# Following a nanobody across a DRBM domain

The surface this nanobody covered was a patch of strands and neighbouring loops on a DRBM domain-containing protein from Acidobacteriota. It mixed exposed tyrosines, leucines and prolines with charges of both signs. Every structure and outcome here was predicted by computation, and none came from an assay.

Target: MKPVDYSLERRELAGWPVTIETYKLDEVYHCTIANVDPGARIARADGATREEAEQQAIAKATRYLQQTRRFSTR

Starting nanobody: QVQLQESGGGLVQAGGSLRLSCAASGSTDSIRRRGWYRQAPGKEREFVAAIYWNGDTYYADSVKGRFTISRDNAKNTVYLQMNSLKPEDTAVYYCAVSLFDYPDWAYWGQGTQVTVSS

Here is the predicted structure of the unmutated complex.
């Protein structure tokens, strides 16, 4: 299967470097946010539009990273 | 389903170089990204490098400037060129792939040992 409208961006969320990867399969946009180091998935969301998928995934990732930050020193 | 076969590990003196290979077979059209991780004894597995669908690459700070990830799409193979090796690079190196319909790392290789002597 081939994605359409593929994008990949490195950004900082809640003090952590992440990748924001978005693409369309069929009629659905998928956005996956991963921690660059160690490259593990933090959040995923789908949407009818790129903005919807990205906004939802960013909100989930931000919530998770803020919670992890409270309990993690490394 | 994807199968991964690593090769290229071995023993090398500090300052030396090695090139790791990871050949993928099976449903390789579904591969979204390819990566390398490593695990030293008594430590957690750590990210080394990744190459994404669009060809963009990312590296852990500890290897940046010394390691290069690349791919040969015709051979369904990803490589890790490791230069200026240090004893701290000693670990089992694992390749992994992610798929378009599964957000996490879906398949992992068996690992190849890299040992850097001082």
């Amino acid at each position: 299967m081939k994605p359409v409208d593929y994008s990949l961006e490195r950004r900082e969320l809640a003090g952590w470097p992440v990748t924001i990867e978005t693409y369309k399969l069929d009629e659905v946009y998928h956005c996956t946010i991963a921690n660059v180091d160690p490259g593990a998935r933090i959040a995923r969301a789908d949407g009818a539009t790129r903005e919807e998928a990205e906004q939802q995934a960013i909100a989930k990732a931000t919530r998770y990273l803020q919670q992890t930050r409270r309990f993690s020193t490394r | 389903q994807v199968q991964l076969q690593e090769s290229g590990g071995g023993l090398v003196q500090a300052g030396g170089s090695l090139r790791l290979s990871c050949a993928a077979s099976g449903s390789t059209d579904s591969i979204r990204r390819r990566g390398w991780y490593r695990q030293a004894p008594g430590k957690e597995r750590e990210f080394v490098a990744a190459i994404y669908w669009n060809g963009d690459t990312y590296y852990a700070d500890s290897v940046k400037g010394r390691f290069t990830i690349s791919r040969d799409n015709a051979k369904n193979t990803v490589y890790l060129q490791m230069n200026s090796l240090k004893p701290e690079d000693t670990a089992v190196y694992y390749c992994a792939v992610s798929l378009f319909d599964y957000p996490d790392w879906a398949y992992w290789g068996q690992g190849t040992q890299v040992t850097v002597s001082s």

Numbering runs sequentially along each chain and follows no antibody scheme. All substitutions were in the binder, and target residues are always identified as such.

At the start, Arg32 in the binder's CDR1 loop paired with target Glu21. CDR2 laid Tyr52, Trp53 and Tyr58 across target Pro3, Tyr6 and Leu8, while framework residues Tyr37 and Phe47 met the loop around target Pro38. In CDR3, Phe100 rested on target Tyr23 and Asp104 paired with target Arg41. This design was the first running best.

## Round 1

Scoring tyrosine 52 to arginine, proline 103 to phenylalanine and aspartate 104 to asparagine suggested much poorer binding. Tyr52 had packed against target Leu8 and Glu21, Pro103 against target Arg41 and Arg44, and Asp104 had formed a salt bridge to that Arg41. No reliable pose emerged, although neutral asparagine could not have kept the charge pair.

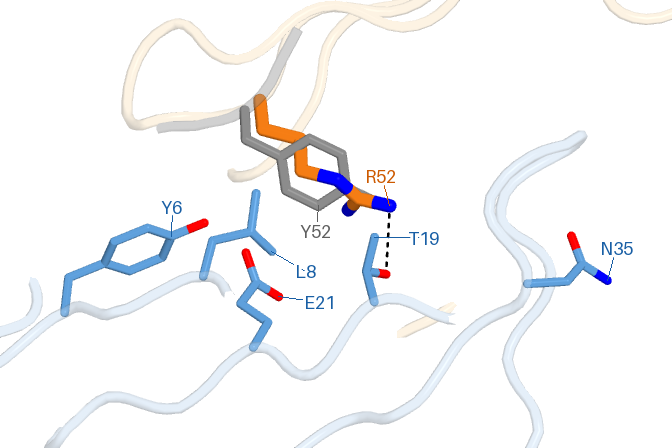
Tyrosine 52 to arginine near target Leu8 and Glu21, with the old side chain gray, the new one orange and target residues blue. The close-ups each come from a single predicted structure, whose polar contacts are dashed; the description keeps to bonds found in a majority of the models.

## Round 2

The binder carrying tyrosine 52 to leucine, asparagine 54 to phenylalanine and tyrosine 58 to threonine was predicted to underperform the running best. In CDR2, Leu52 kept target Leu8 but lost Glu21, while Phe54 still lay against target Tyr6. Thr58 traded broad packing for a hydrogen bond to the backbone of target Val36 and contact with target Pro38. New contacts elsewhere, including a salt bridge from Arg33 to target Glu21, apparently did not compensate.

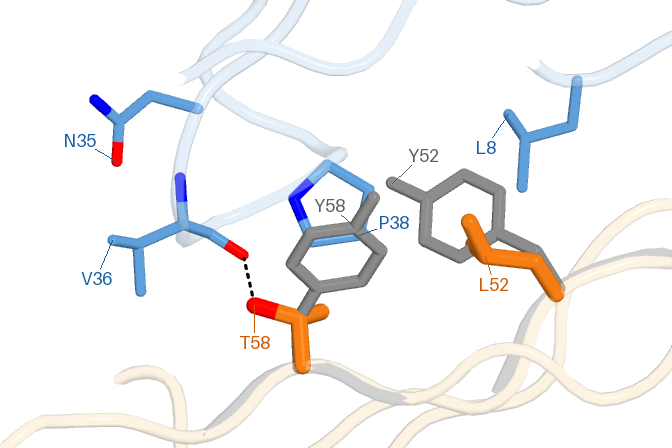
Tyrosine 58 to threonine and tyrosine 52 to leucine near target Leu8, Val36 and Pro38.

## Round 3

Phenylalanine 100 to methionine and aspartate 104 to phenylalanine, applied together, yielded a far looser predicted binder with no dependable pose. CDR3 gave up both the ring lying on target Pro3 and Tyr23 and the charge facing target Arg41. Either loss could have mattered.

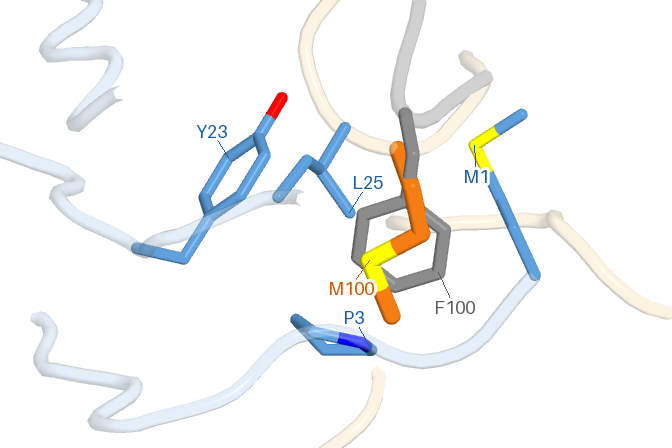
Phenylalanine 100 to methionine near target Pro3 and Tyr23.

## Round 4

Modelling phenylalanine 100 to leucine with aspartate 104 to asparagine suggested much weaker binding, again without a credible placement. These gentler substitutions preserved hydrophobicity at 100 and shape at 104, hinting that the flat ring, the negative charge or both were what counted.

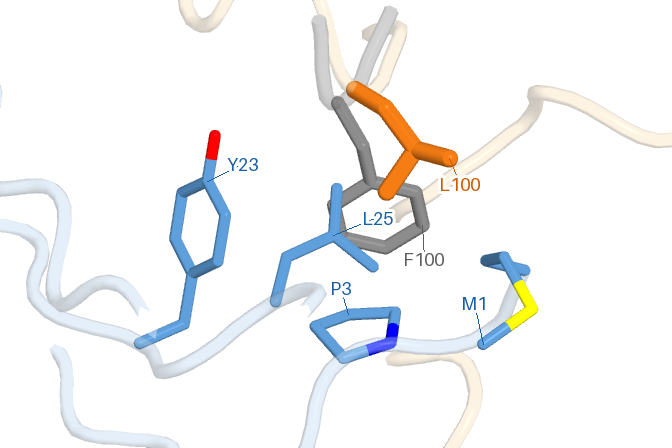
Phenylalanine 100 to leucine beside target Pro3, Tyr23 and Leu25.

## Round 5

With tryptophan 53 to tyrosine and proline 103 to aspartate, the binder outperformed the running best in predicted binding. The smaller ring of Tyr53 still covered target Pro3 and Tyr6. Asp103 kept contact with target Arg41 and Arg44 and took over the Arg41 salt bridge from Asp104, though Arg32 now sat near the like charge of target Arg44. The credit could not be divided, and both substitutions were carried forward.

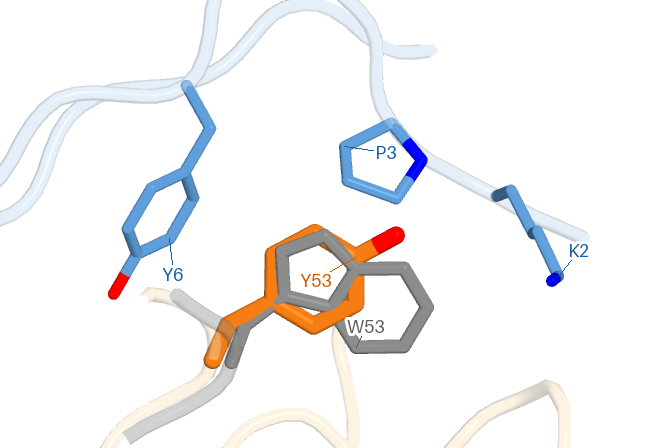
Tryptophan 53 to tyrosine beside target Lys2, Pro3 and Tyr6.

## Round 6

Tyrosine 52 to glutamine, tyrosine 53 to arginine and tryptophan 105 to leucine gave a far looser binder in the prediction, which settled on no pose. Trp105 in CDR3 had only grazed target Pro38 and Gly39. The likelier cost was losing the rings over target Pro3, Tyr6 and Leu8, along with Tyr52's hydrogen bond to target Thr19.

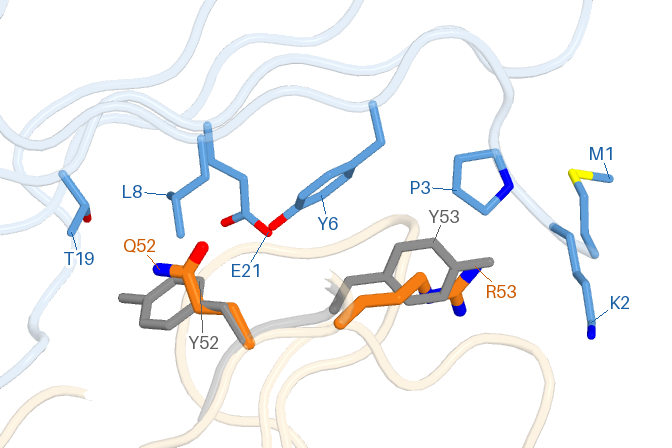
Tyrosine 52 to glutamine and tyrosine 53 to arginine near target Pro3, Tyr6 and Leu8.

## Round 7

Scoring arginine 32 to aspartate with aspartate 103 to asparagine pointed to poorer binding. Asp32 put a negative charge beside target Glu21, turning an attraction into a probable repulsion. Asn103 touched target Arg44 but no longer paired with Arg41. Asp101 gained hydrogen bonds to target Tyr23 and His30, while Phe100 lost its backbone bonds to the target.

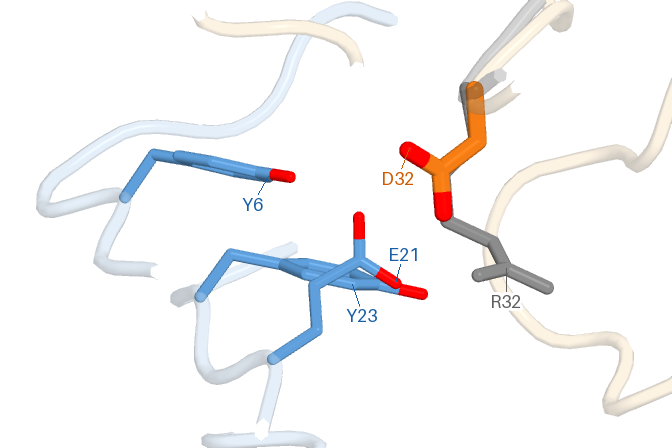
Arginine 32 to aspartate near target Glu21 and Tyr23.

## Round 8

A variant carrying arginine 32 to histidine and tyrosine 52 to valine was predicted to fall far short of the running best, and could not be placed reliably. Histidine, shorter and mostly neutral, was probably a poor partner for target Glu21. Valine offered much less surface to target Leu8.

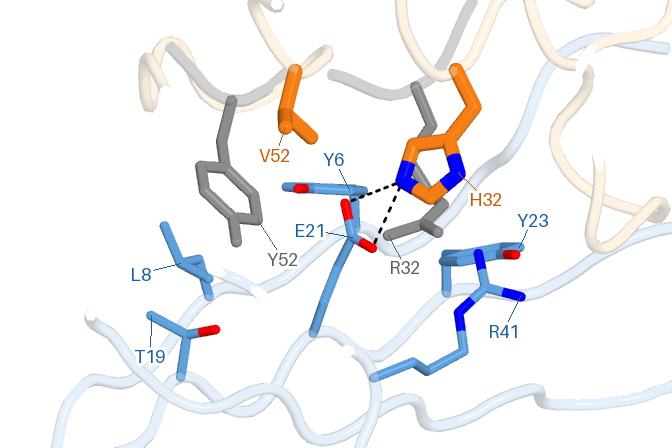
Arginine 32 to histidine and tyrosine 52 to valine around target Leu8, Glu21 and Tyr23.

## Round 9

Tyrosine 53 to threonine, tyrosine 58 to asparagine and aspartate 103 to glycine produced a much weaker predicted binder with an uncertain pose. All three shrank side chains in contact with the target. Tyr53 had covered target Pro3 and Tyr6, Tyr58 had spanned target Leu8, Arg10, Thr19 and Val36, and Asp103 had paired with target Arg41.

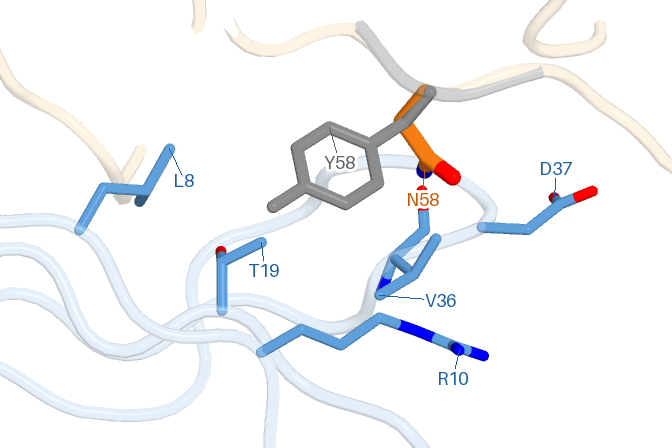
Tyrosine 58 to asparagine near target Leu8, Arg10, Thr19 and Val36.

## Round 10

Evaluating serine 30 to asparagine, tyrosine 52 to lysine and tyrosine 58 to tryptophan suggested far poorer binding. Position 30 in CDR1 only brushed target Met1, before and after. Lys52 kept target Leu8 but lost Thr19 and, despite the opposite charge, Glu21. Trp58 no longer reached target Leu8. Asp103 gained a salt bridge to target Arg44, but Arg33 and Tyr37 lost hydrogen bonds to the backbone of the target's Pro38 loop.

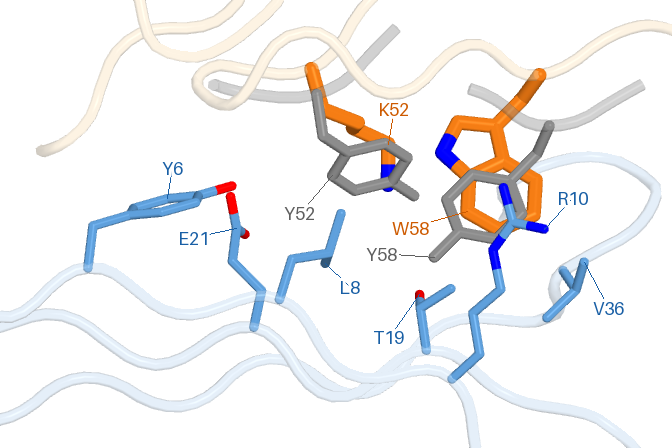
Tyrosine 58 to tryptophan and tyrosine 52 to lysine near target Leu8, Arg10 and Glu21.

## Round 11

The binder with arginine 33 to phenylalanine and tyrosine 58 to phenylalanine trailed the running best by a wide predicted margin. Position 33 in CDR1 gave up the group that had hydrogen-bonded to the backbone of target Gly39, and position 58 lost only a hydroxyl. With no trustworthy pose, contacts could not explain so large a drop.

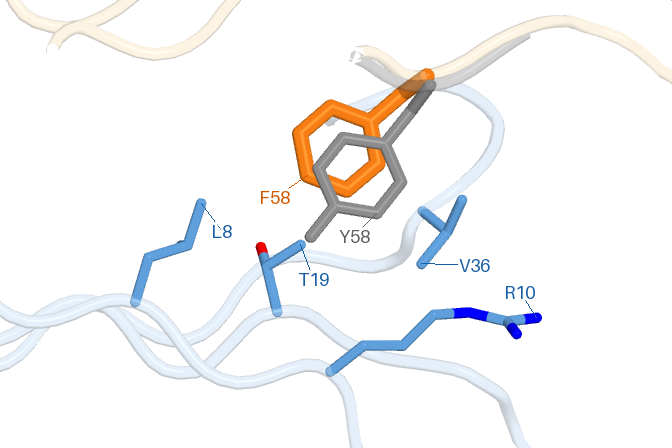
Tyrosine 58 to phenylalanine beside target Leu8, Arg10 and Val36.

## Round 12

Tyrosine 53 to leucine and tyrosine 58 to histidine yielded a far looser modelled binder that found no convincing position. Leucine lacked a flat face for target Pro3 and Tyr6, and histidine offered a smaller ring to the patch around target Val36. Their separate effects were unknown.

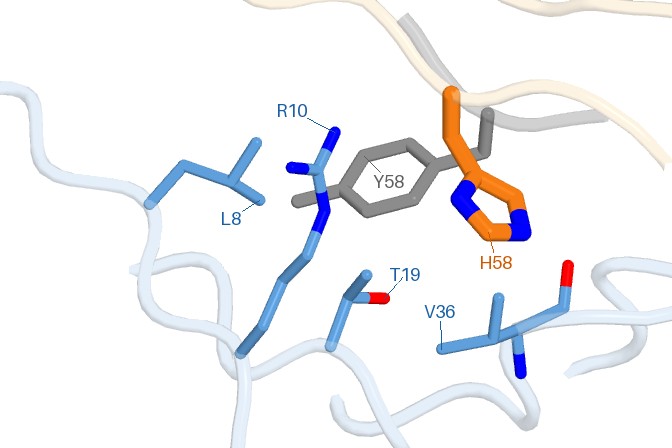
Tyrosine 58 to histidine near target Arg10, Thr19 and Val36.

## Round 13

Scoring aspartate 29 to asparagine with phenylalanine 100 to glutamine indicated much poorer binding and left the pose unresolved. Asp29 in CDR1 had scarcely met target Met1 and Lys2, whereas Phe100 had nestled among target Pro3, Tyr6, Tyr23 and Leu25. Putting an amide into that largely hydrophobic cluster was the more plausible cause.

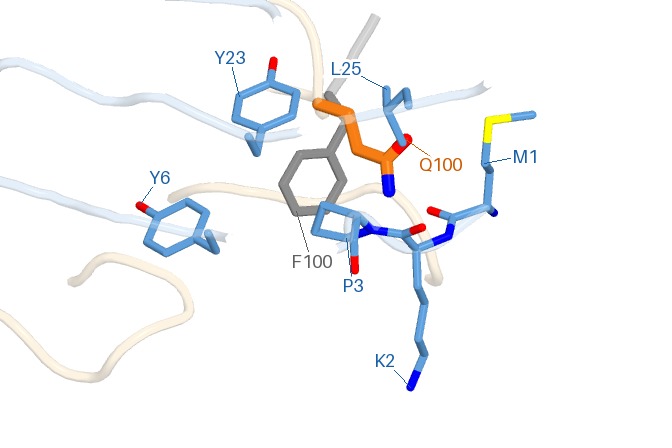
Phenylalanine 100 to glutamine among target Pro3, Tyr6, Tyr23 and Leu25.

## Round 14

Carrying tyrosine 58 to glutamine and aspartate 103 to proline, the binder was predicted to far outperform the running best. Gln58 replaced broad ring packing with hydrogen bonds to target Arg10 and the Val36 backbone, while still packing on that valine. Glutamine may have had the right reach to bridge both. The restored Pro103 lay against target Arg41 and Arg44 without a salt bridge.

Elsewhere, Arg33 shifted onto target Pro38, Tyr37 bonded to target Asp37, and Arg32 escaped the like charge of target Arg44. Both substitutions were kept. Tyr53 and Gln58 were now the only differences from the start, so the gain over that design needed no change at 103.

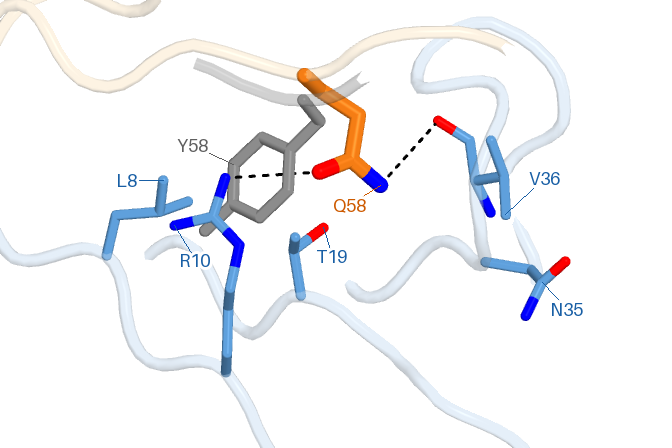
Tyrosine 58 to glutamine near target Arg10 and Val36.

## Round 15

Tyrosine 52 to leucine and tyrosine 53 to arginine, applied to this binder, gave much looser predicted binding and no reliable pose. Tyr52 had by now been packing between target Leu8 and Pro38, with Tyr53 on target Pro3 and Tyr6. As in round 6, removing both rings probably stripped away too much packing.

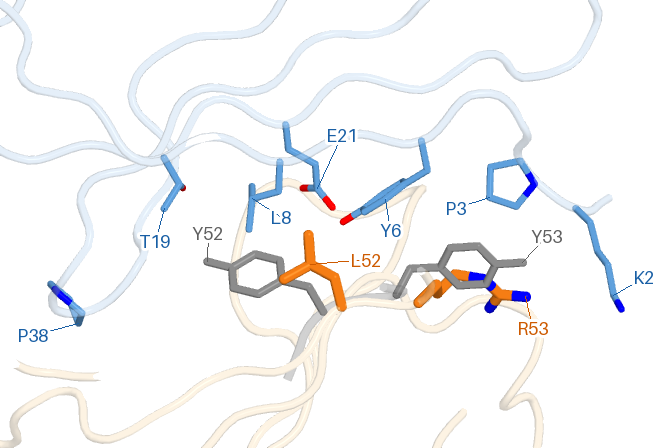
Tyrosine 52 to leucine and tyrosine 53 to arginine near target Tyr6, Leu8 and Pro38.

## Round 16

Modelling arginine 33 to phenylalanine with tyrosine 52 to arginine suggested far poorer binding. Both old side chains had touched target Pro38, and neither replacement made a lasting contact. The binder shifted, and packing was lost between Arg32 and target Glu21 and Tyr23, and between Gln58 and target Val36.

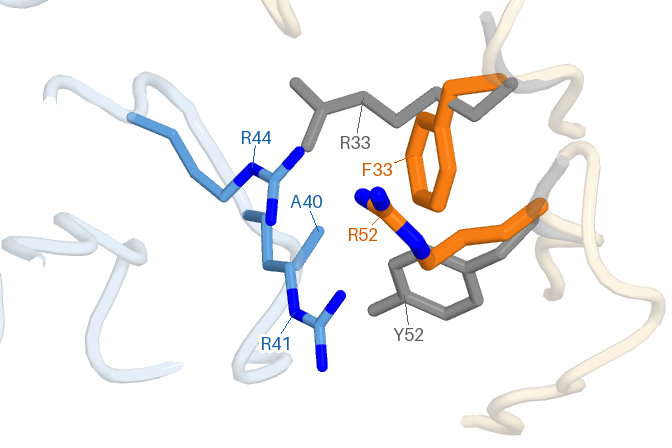
Tyrosine 52 to arginine and arginine 33 to phenylalanine, with the old binder laid onto the new pose, near target Ala40, Arg41 and Arg44.

## Round 17

The variant with arginine 32 to phenylalanine and arginine 33 to leucine was expected to bind far less well than the running best, and its placement was uncertain. Neither hydrophobic side chain could have kept the old polar contacts, a salt bridge to target Glu21 and a hydrogen bond to the target Pro38 backbone.

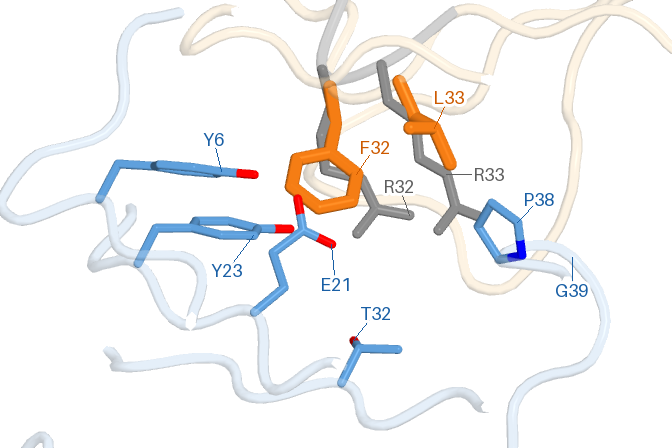
Arginine 32 to phenylalanine and arginine 33 to leucine near target Glu21 and Pro38.

## Round 18

Arginine 33 to phenylalanine, aspartate 101 to serine and alanine 106 to arginine yielded a tighter predicted binder, and all three were carried forward. Phe33 packed on target Pro38 and Gly39, while Arg32 took over the hydrogen bond to that proline's backbone. In CDR3, Ser101 gave up a faint contact with target Leu25. Arg106, where alanine had made no stable contact, formed a salt bridge to target Asp37 and lay against target Gly39.

These gains seemingly outweighed the loss of some contacts with target Tyr23 and Gly39. Phe33 had also appeared in rounds 11 and 16, so its value probably depended on the accompanying residues.

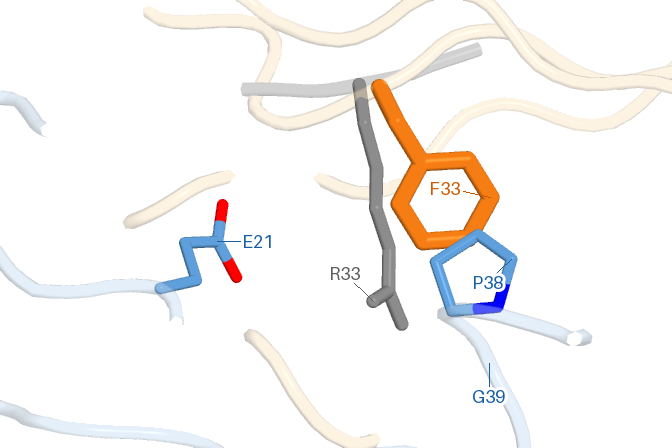
Arginine 33 to phenylalanine beside target Pro38 and Gly39.

## Round 19

Scoring arginine 32 to lysine with threonine 57 to alanine suggested much poorer binding, with no dependable pose. Lysine kept the charge, but its single amine may not have served both target Glu21 and the Pro38 backbone as arginine's forked tip had. Thr57 in CDR2 had bonded to target Arg10 through its backbone, which alanine retains, so any cost there was probably indirect.

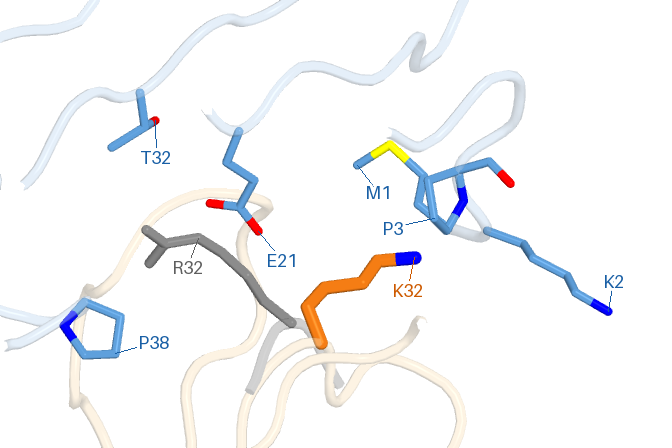
Arginine 32 to lysine near target Glu21 and Pro38.

## The best design and what the target wants

The best design overall came from round 18, with a confidently modelled interface and far better predicted binding than the start. It carried five substitutions, giving Phe33, Tyr53, Gln58, Ser101 and Arg106.

Final nanobody: QVQLQESGGGLVQAGGSLRLSCAASGSTDSIRFRGWYRQAPGKEREFVAAIYYNGDTQYADSVKGRFTISRDNAKNTVYLQMNSLKPEDTAVYYCAVSLFSYPDWRYWGQGTQVTVSS

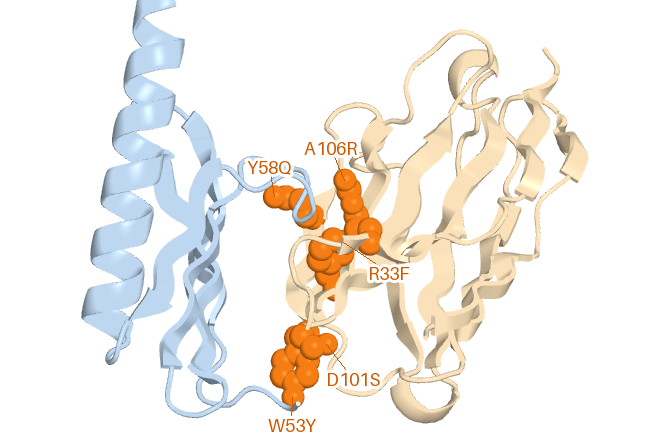
The final complex, with the target pale blue, the binder pale orange and side chains that differ from the start as orange spheres.

Because substitutions always came in groups, preferences at single positions remain inferences. The predictions favored aromatic rings on the target's hydrophobic patches: Tyr52 on target Leu8 and Pro38, Tyr53 on target Pro3 and Tyr6, and Phe100 on target Pro3, Tyr6 and Tyr23. The target's Pro38 loop took packing from Phe47 and, in the right setting, Phe33, plus a hydrogen bond from Tyr37.

Around that packing, they favored well-placed polar partners: Arg32 for target Glu21, Asp104 for target Arg41, Arg106 for target Asp37, and Gln58 for target Arg10. They argued against non-aromatic residues at 52, 53 or 100, against neutralizing 104, and against replacing Arg32, even with lysine.